# Minibinder substitutions against a CN hydrolase domain-containing protein

The target is a CN hydrolase domain-containing protein from a marine sediment metagenome, possibly a single domain of it.

Target sequence: MVDTAINDLKGRLAQIIQAGGDLIVIPMTSTDVDATFEDGYADEFLDTLLLDAQNVEAIGSTWARKVHLNAAITSAVDDINDLWRVILDADDTWTAVLAGNDVTEILICEDGASDAVRRCIGKWVFAVTTDGNDVTANYDQTLGIWTAA

Starting binder: ELYFFYNRPIPDPDKKGTNTYNFQNIEFEPFTEEELEEYSEEERREILRGFRKYLDERWDEILKKNGYKLLSPEEAEKLMEELLEEYLRRR

The two are predicted to dock like this:
């Protein structure tokens, strides 16, 4: 879930994409990072975020980060409403994720050469109890997955 | 001019029994012009923070009631307006 305190980061997402930046989607097993996100993520990089014991990346089974290259990201400006929509053109699938590898959240970051330059942008609540089936995130192709005002 | 955004993923109703989730950003304007004049900026932030918590506590129930279907922008706005009105009545 993205709250009001992250709204400035949503504007940054649109700027990153317009500048040709890539995005990276990161599954997380952590169950609660709300206090950290409310006050701390305007300029937080992934390496620093992962030092917090409450922020645990999902690395079991087939969980993996998913890169969305700039060419596969649609950015649309609605000048009438001063809104910016970000659309991820391709869905993400994690194949056959074994039971016992539950996740609670997904992070989205600007991608880069290392976690020291992957700037954290936001998160979604993504509570999945794994059972050996594929896990699929279908991204809406009309309203997008992110709006910046 | 002030928007509220809510983008909690929705289990896909056409793929029950799978781990398929639909990511859709829901947006609406939470305050009328009269309410913008009535509430200070700090009060508006507090209301929206409380409303987000209210939604988080009830979102699974709301999705189940609506059959997990993706909402049109008009349906989403109407739902959110009704839920915000309920939240304000109870706070």

All structures and effects described here are computed predictions, assessed at the binding interface rather than measured.

## p.Thr20Ile/p.Asn25Phe

With p.Thr20Ile/p.Asn25Phe, predicted affinity decreases relative to the parent sequence, the best binder so far. Binder Thr20 normally rests against target Thr136, while Asn25 hydrogen-bonds to target Thr147 and the Gly144 backbone. Phenylalanine cannot make the side-chain bond, but the variant has no reliable placement, so the cause is uncertain.

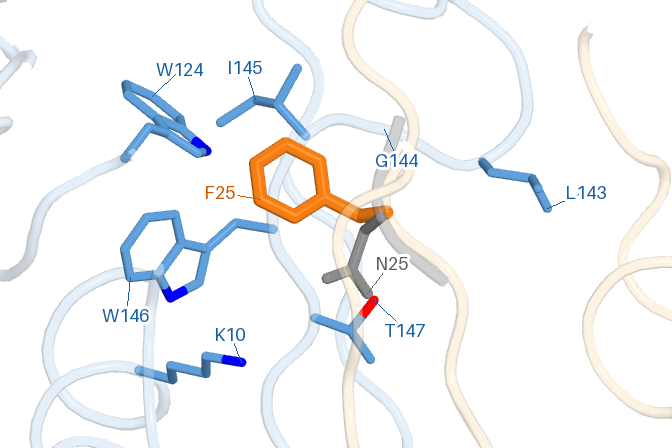
Binder p.Asn25Phe, overlaid on the parent pose near target Trp124 and Gly144–Thr147, with the old side chain gray, the new one orange and target residues blue. Each close-up shows one of several predicted models, with close polar atoms joined by dashes; some don't hold up in repeat predictions, and the text doesn't count them.

## p.Thr20Asn/p.Tyr21Ile

This design is a poorer predicted binder. In the parent sequence, Tyr21 lies on a strand paired with target Thr136 and Asn138, its ring against target Phe126 and Val128. Isoleucine may cover that patch less well, although the model cannot position this variant and position 20 changes too.

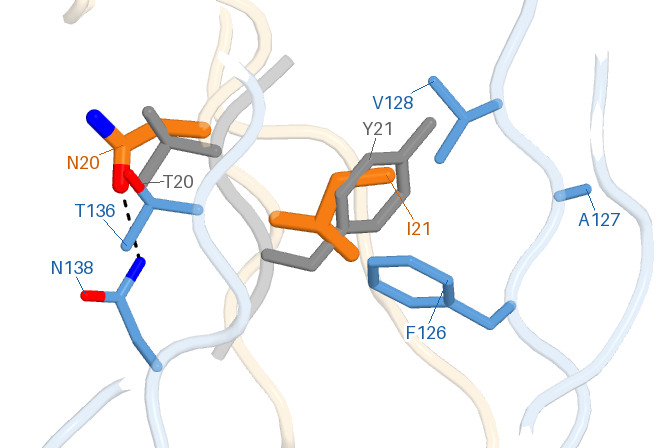
Binder p.Thr20Asn/p.Tyr21Ile beside target Phe126, Val128, Thr136 and Asn138.

## p.Tyr6Gln/p.Leu48Ser/p.Pro73Ala

Predicted affinity is lower, and no dependable pose emerges. Of these binder residues, only Pro73 consistently touches the target, at Leu143. Making Tyr6 and helical Leu48 smaller and more polar could disturb the binder's own fold, but the contacts offer little explanation.

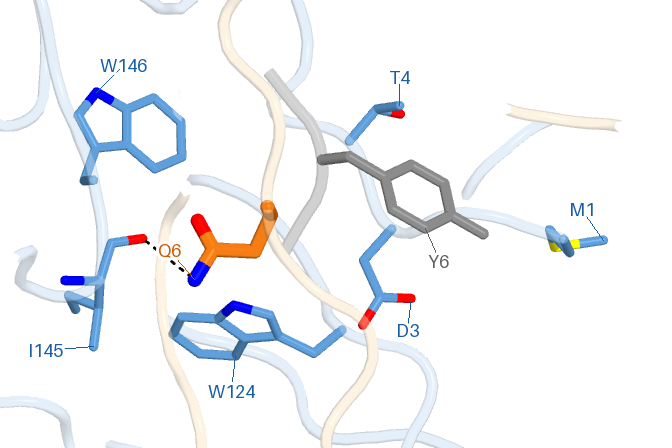
Binder p.Tyr6Gln with target Met1, Asp3, Trp124 and Trp146.

## p.Phe23Lys/p.Arg52Phe

Predicted affinity decreases sharply, leaving the binding mode unresolved. The parent's Phe23 sits on the paired strand, among target Trp124, Phe126, Ala137 and Tyr139. A charged lysine probably suits this hydrophobic site badly. The change to helical Arg52, which touches target Val2, may also contribute.

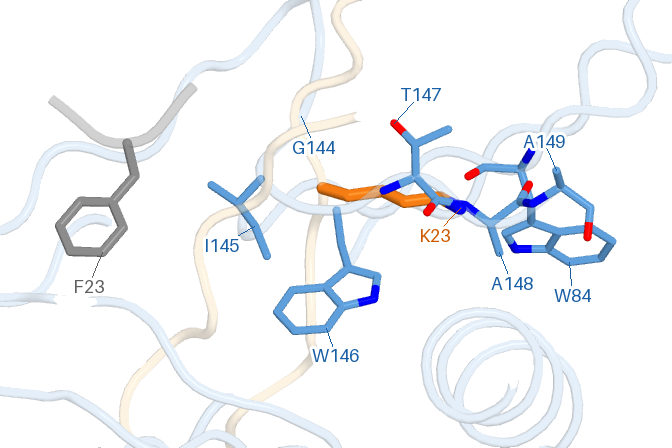
Binder p.Phe23Lys, overlaid on the parent pose, with target Trp84 and Gly144–Ala149.

## p.Phe5Leu/p.Asn19Gly/p.Gln24Glu

The design is a much poorer predicted binder, with no settled pose. Binder Asn19 normally hydrogen-bonds to target Asp131; glycine removes that side chain and may loosen the strand. Glu24 would put negative charge where Gln24 meets target Asp140, and Leu5 removes a ring from against target Thr147. Any of these could matter.

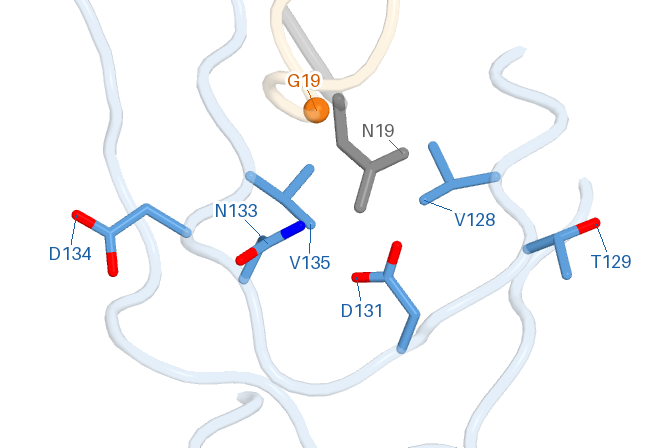
Binder p.Asn19Gly near target Val128, Asp131 and Val135.

## p.Asn7Asp/p.Pro9Gln/p.Asp56Ser

Here predicted affinity decreases and the pose is uncertain. The parent's loop residues Asn7 and Pro9 lean on target Trp124, with Pro9 also reaching Val125 and Phe126. Added charge and flexibility may spoil that nonpolar fit. Binder Asp56 only grazes target Met1.

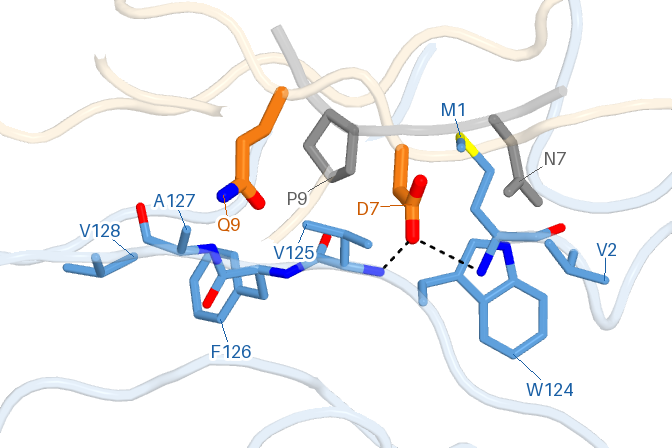
Binder p.Asn7Asp/p.Pro9Gln with target Trp124, Val125 and Phe126.

## p.Tyr3Arg/p.Arg52Glu

Predicted affinity is essentially unchanged. Binder Arg3 keeps tyrosine's contact with target Leu83. Glu52 still touches target Val2 and adds a hydrogen bond to the Met1 backbone, while binder Tyr21 loses its bond to the target Ala127 backbone. Both positions seem to tolerate these charges, but the parent sequence stays as it is.

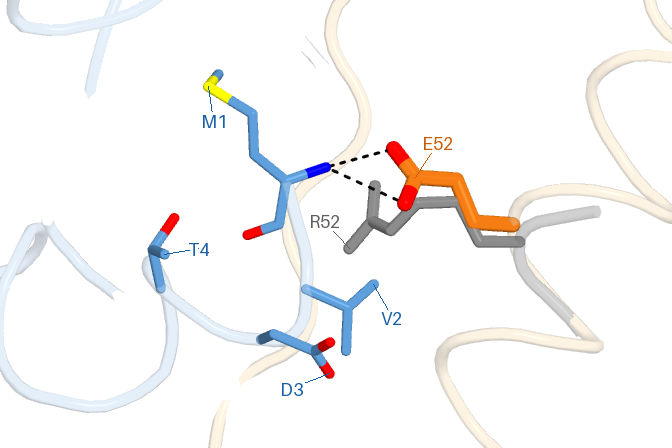
Binder p.Arg52Glu beside target Met1 and Val2.

## p.Tyr6Ile/p.Phe23Asp/p.Asn25Asp

Predicted affinity is far lower, and the binder cannot be placed reliably. Aspartate replaces the Phe23 ring that nestles among the target's aromatic residues, a plausible penalty given the lysine result. However, binder Asp25 adds further charge and Tyr6 is also replaced, so position 23 is not isolated.

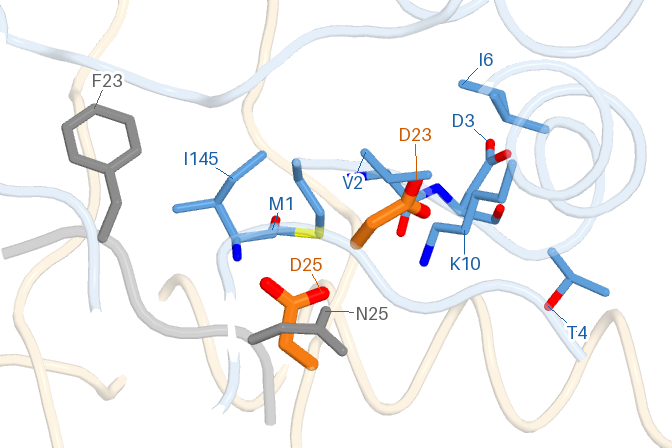
Binder p.Phe23Asp/p.Asn25Asp, overlaid on the parent pose, with target Met1–Thr4, Lys10 and Ile145.

## p.Tyr6Val/p.Tyr21Gln

This pair gives a poorer predicted binder without a clear pose. Binder Tyr6 has no persistent target contact, whereas Tyr21 covers target Phe126 and Val128. Flexible, polar glutamine is probably a weak replacement for that ring, though Val6 could affect folding.

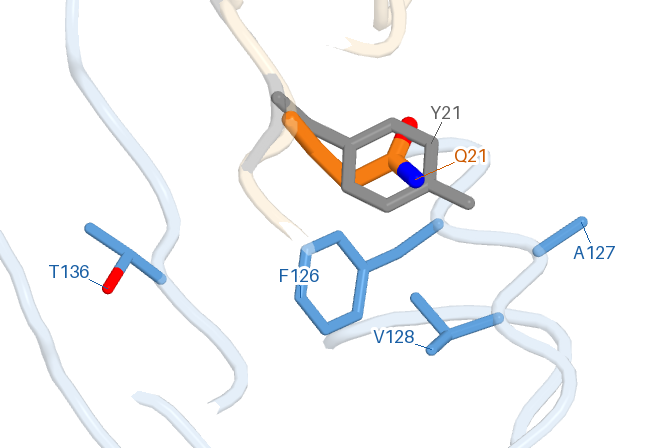
Binder p.Tyr21Gln near target Phe126, Ala127 and Val128.

## p.Tyr21His/p.Asn25Ser

Predicted affinity stays about level, and neither substitution is kept. Binder His21 loses the bond to target Ala127 but preserves strand pairing and contact with Phe126 and Val128, suggesting that a flat ring matters more than the hydroxyl. The pose shifts, with binder Ser25 giving up the bond to target Thr147 and settling against Asp140 and Leu143.

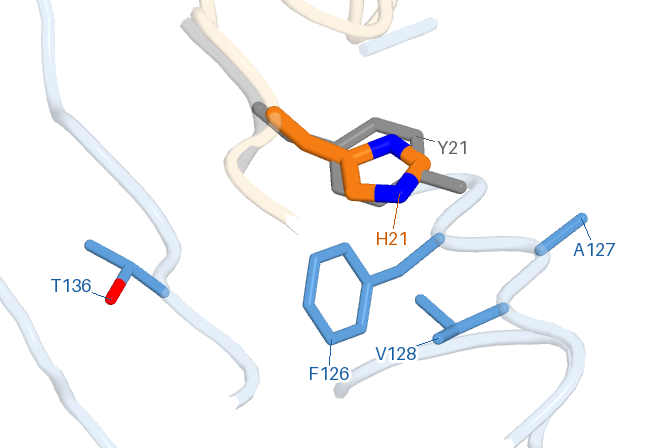
Binder p.Tyr21His beside target Phe126, Val128 and Thr136.

## p.Arg8Glu/p.Arg52Leu

Predicted affinity decreases steeply, with no trustworthy pose. In the parent sequence, Arg8 touches target Val125 and Arg52 touches target Val2. Removing positive charge might hurt against this acidic target, but position 52 has already tolerated glutamate. The contacts leave the loss unexplained.

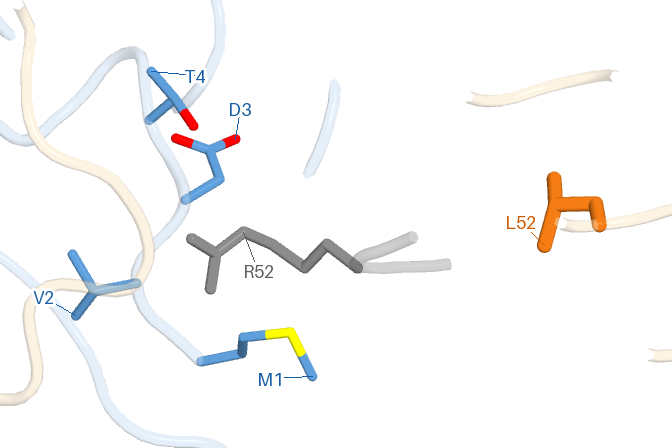
Binder p.Arg52Leu, overlaid on the parent pose, near target Met1–Thr4.

## p.Tyr21Phe/p.Pro73Arg

Predicted affinity increases, and this design becomes the parent sequence. Binder Phe21 keeps the strand pairing and ring contact with target Phe126 and Val128, so the hydroxyl again appears dispensable. Nearby, binder Thr18 and Asn19 gain hydrogen bonds to the target Asp134 backbone.

Helical Arg73 retains proline's contact with target Leu143 and reaches far enough to hydrogen-bond to target Asn81, despite approaching the positive Arg85. Either substitution could drive the gain.

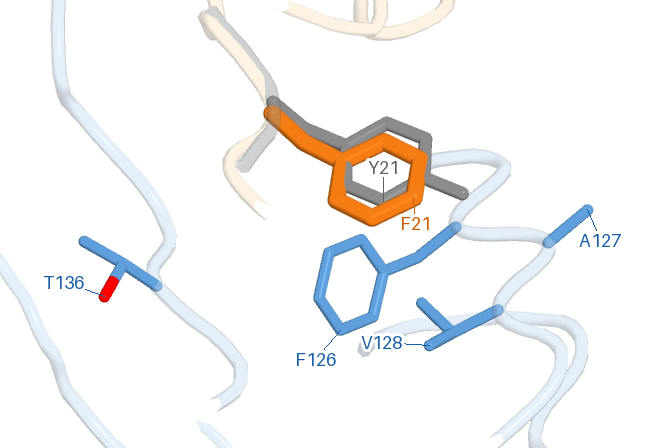
Binder p.Tyr21Phe against target Phe126 and Val128.

## p.Tyr3Thr/p.Glu27Val/p.Glu29Lys

The result is a better predicted binder, and all three substitutions carry forward. Binder Val27 gives up glutamate's salt bridge to target Arg85 but lies against Arg85 and Asn81. Lys29, at a loop position previously without stable contact, forms a salt bridge with target Asp82. The smaller Thr3 only brushes target Asn81 and Leu83.

Like-charge approaches also disappear, between binder Glu1 and target Asp82 and between binder Arg73 and target Arg85. Better charge matching may therefore outweigh the lost contacts.

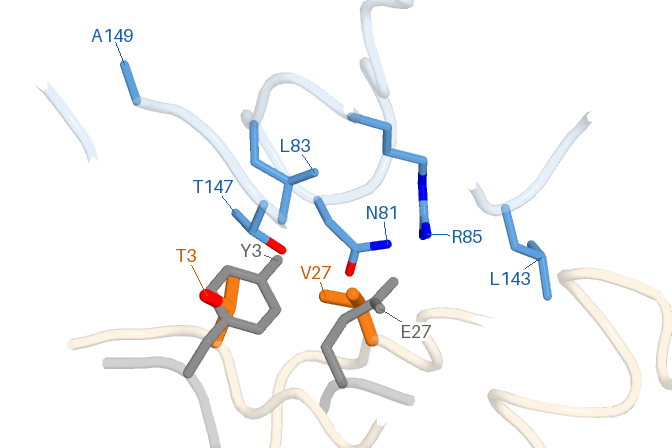
Binder p.Tyr3Thr/p.Glu27Val near target Asn81, Leu83 and Arg85.

## p.Phe21Lys/p.Lys29Glu

Predicted affinity is much lower, and the pose becomes indeterminate. The design removes the binder's ring from target Phe126 and Val128 and reverses the charge that pairs with target Asp82. Both changes are plausibly costly, but their shares are unknown.

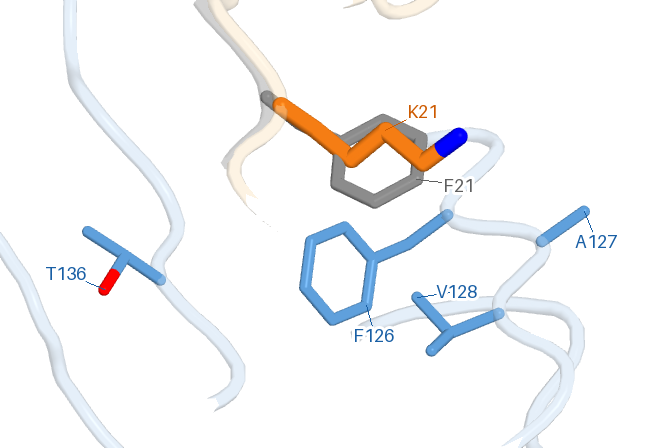
Binder p.Phe21Lys with target Phe126, Val128 and Thr136.

## p.Asn25Leu/p.Arg52Glu

Predicted affinity is higher, making this the new parent sequence. Binder Leu25 keeps its backbone bonds to target Arg85 and Gly144. It gives up asparagine's bonds to target Trp146 and Thr147, but adds Trp124 to its contacts with Ile145 and Trp146, a nonpolar setting that should suit leucine.

Binder Glu52 trades arginine's contact with target Val2 for a bond to the Met1 backbone. Binder Phe5 also pairs its backbone with Met1, Asn7 bonds to the target Lys123 backbone, and Pro9 meets target Trp124. The earlier neutral design containing Glu52 hints that Leu25 matters, but its background differs.

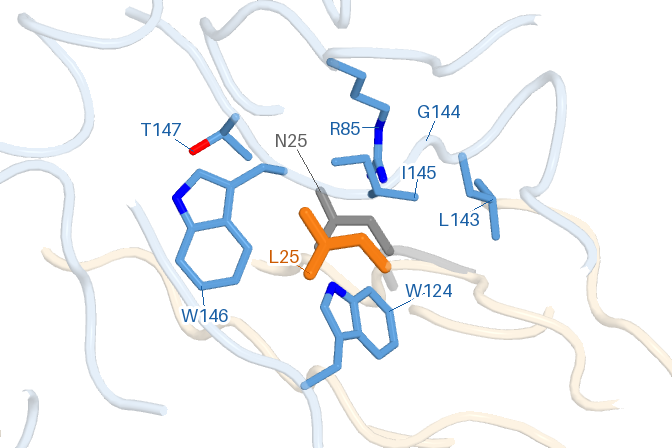
Binder p.Asn25Leu among target Trp124, Ile145 and Trp146.

## p.Phe4His/p.Arg49Tyr

This is a far poorer predicted binder. The parent's Phe4 and Arg49 only skim target Met1 and Val2, respectively, and neither replacement holds a contact. The newly gained interactions of binder Phe5, Asn7 and Pro9 disappear, and binder Arg73 again approaches target Arg85. The damage may be indirect, through the positioning of the first strand and its loop.

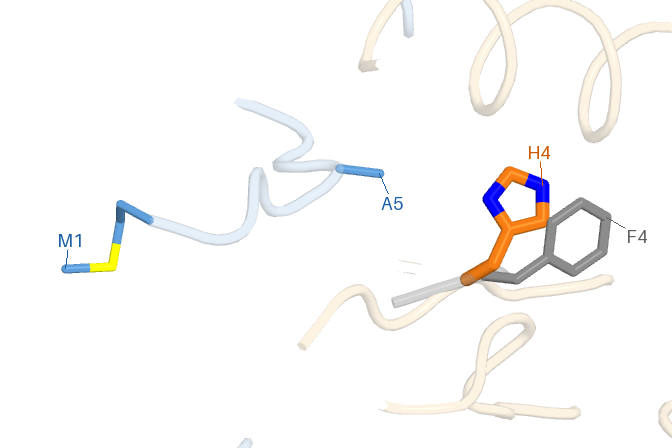
Binder p.Phe4His near target Met1 and Ala5.

## p.Phe4Tyr/p.Glu52Pro

A large decrease in predicted affinity follows. Binder Pro52 touches target Val2 but loses the Met1 hydrogen bond, and proline may distort its helix. Binder Tyr4 makes no lasting target contact. The same Phe5, Asn7 and Pro9 interactions vanish as in the previous design, suggesting that Phe4 supports them, although neither design changes it alone.

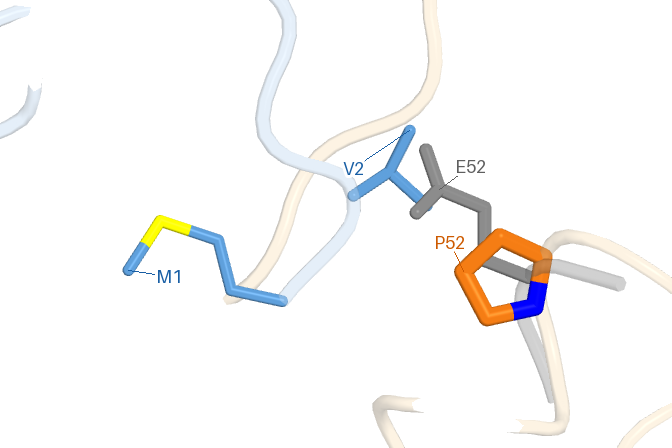
Binder p.Glu52Pro beside target Met1 and Val2.

## p.Asn7His/p.Gln24Val

Predicted affinity decreases markedly. Binder His7 touches target Trp124 and Trp146 but loses asparagine's bond to the Lys123 backbone. Val24 stays against target Asp140 and Leu143 but cannot make glutamine's bond to Asp140. Binder Pro9 and Thr18 also lose contacts. Packing alone apparently does not replace these polar interactions.

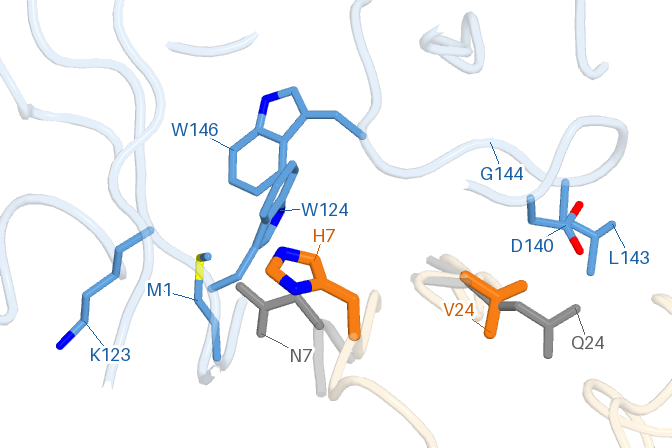
Binder p.Asn7His/p.Gln24Val with target Lys123, Trp124, Asp140 and Leu143.

## The resulting binder

The best design carries p.Tyr3Thr/p.Tyr21Phe/p.Asn25Leu/p.Glu27Val/p.Glu29Lys/p.Arg52Glu/p.Pro73Arg. Its interface is confidently modelled, and its predicted affinity is far higher than that of the starting binder.

Final sequence: ELTFFYNRPIPDPDKKGTNTFNFQLIVFKPFTEEELEEYSEEERREILRGFEKYLDERWDEILKKNGYKLLSREEAEKLMEELLEEYLRRR

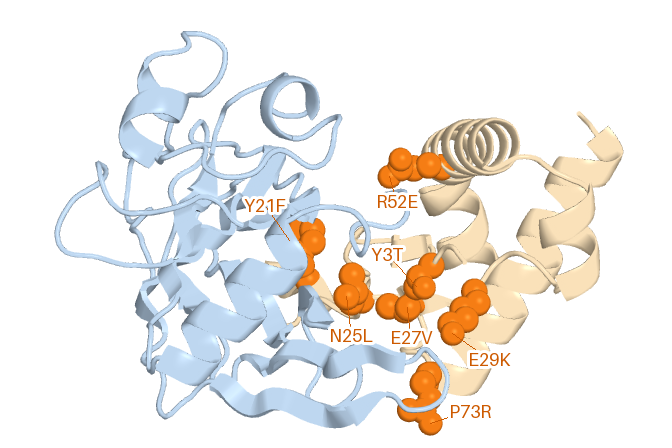
The final complex, with the target pale blue, the binder pale orange and side chains that differ from the start shown as orange spheres.

## What the predictions favor

The predictions favor a binder strand that pairs with the target backbone from Asp134 to Asp140 and presents hydrophobic side chains. Binder position 21 prefers a ring over target Phe126 and Val128, with phenylalanine in the best design and histidine tolerated. Binder Phe23 fits among target Ile106, Trp124, Phe126 and Tyr139, while Leu25 meets target Trp124, Ile145 and Trp146.

Around this core, the models favor specific polar partners: binder Asn19 for target Asp131, Gln24 for Asp140, Asn7 for the Lys123 backbone, Lys29 for Asp82 and Glu52 for the Met1 backbone. Binder Val27 sits against target Arg85, and Arg73 ends up against target Ile80 and Leu143.

They disfavor designs with nonaromatic residues at binder position 21, charge at 23, phenylalanine or aspartate at 25, or proline at 52. Binder Phe4, Tyr6, Arg8 and Pro9 also look safer left intact. Because every design combines substitutions, these preferences for individual positions remain inferences.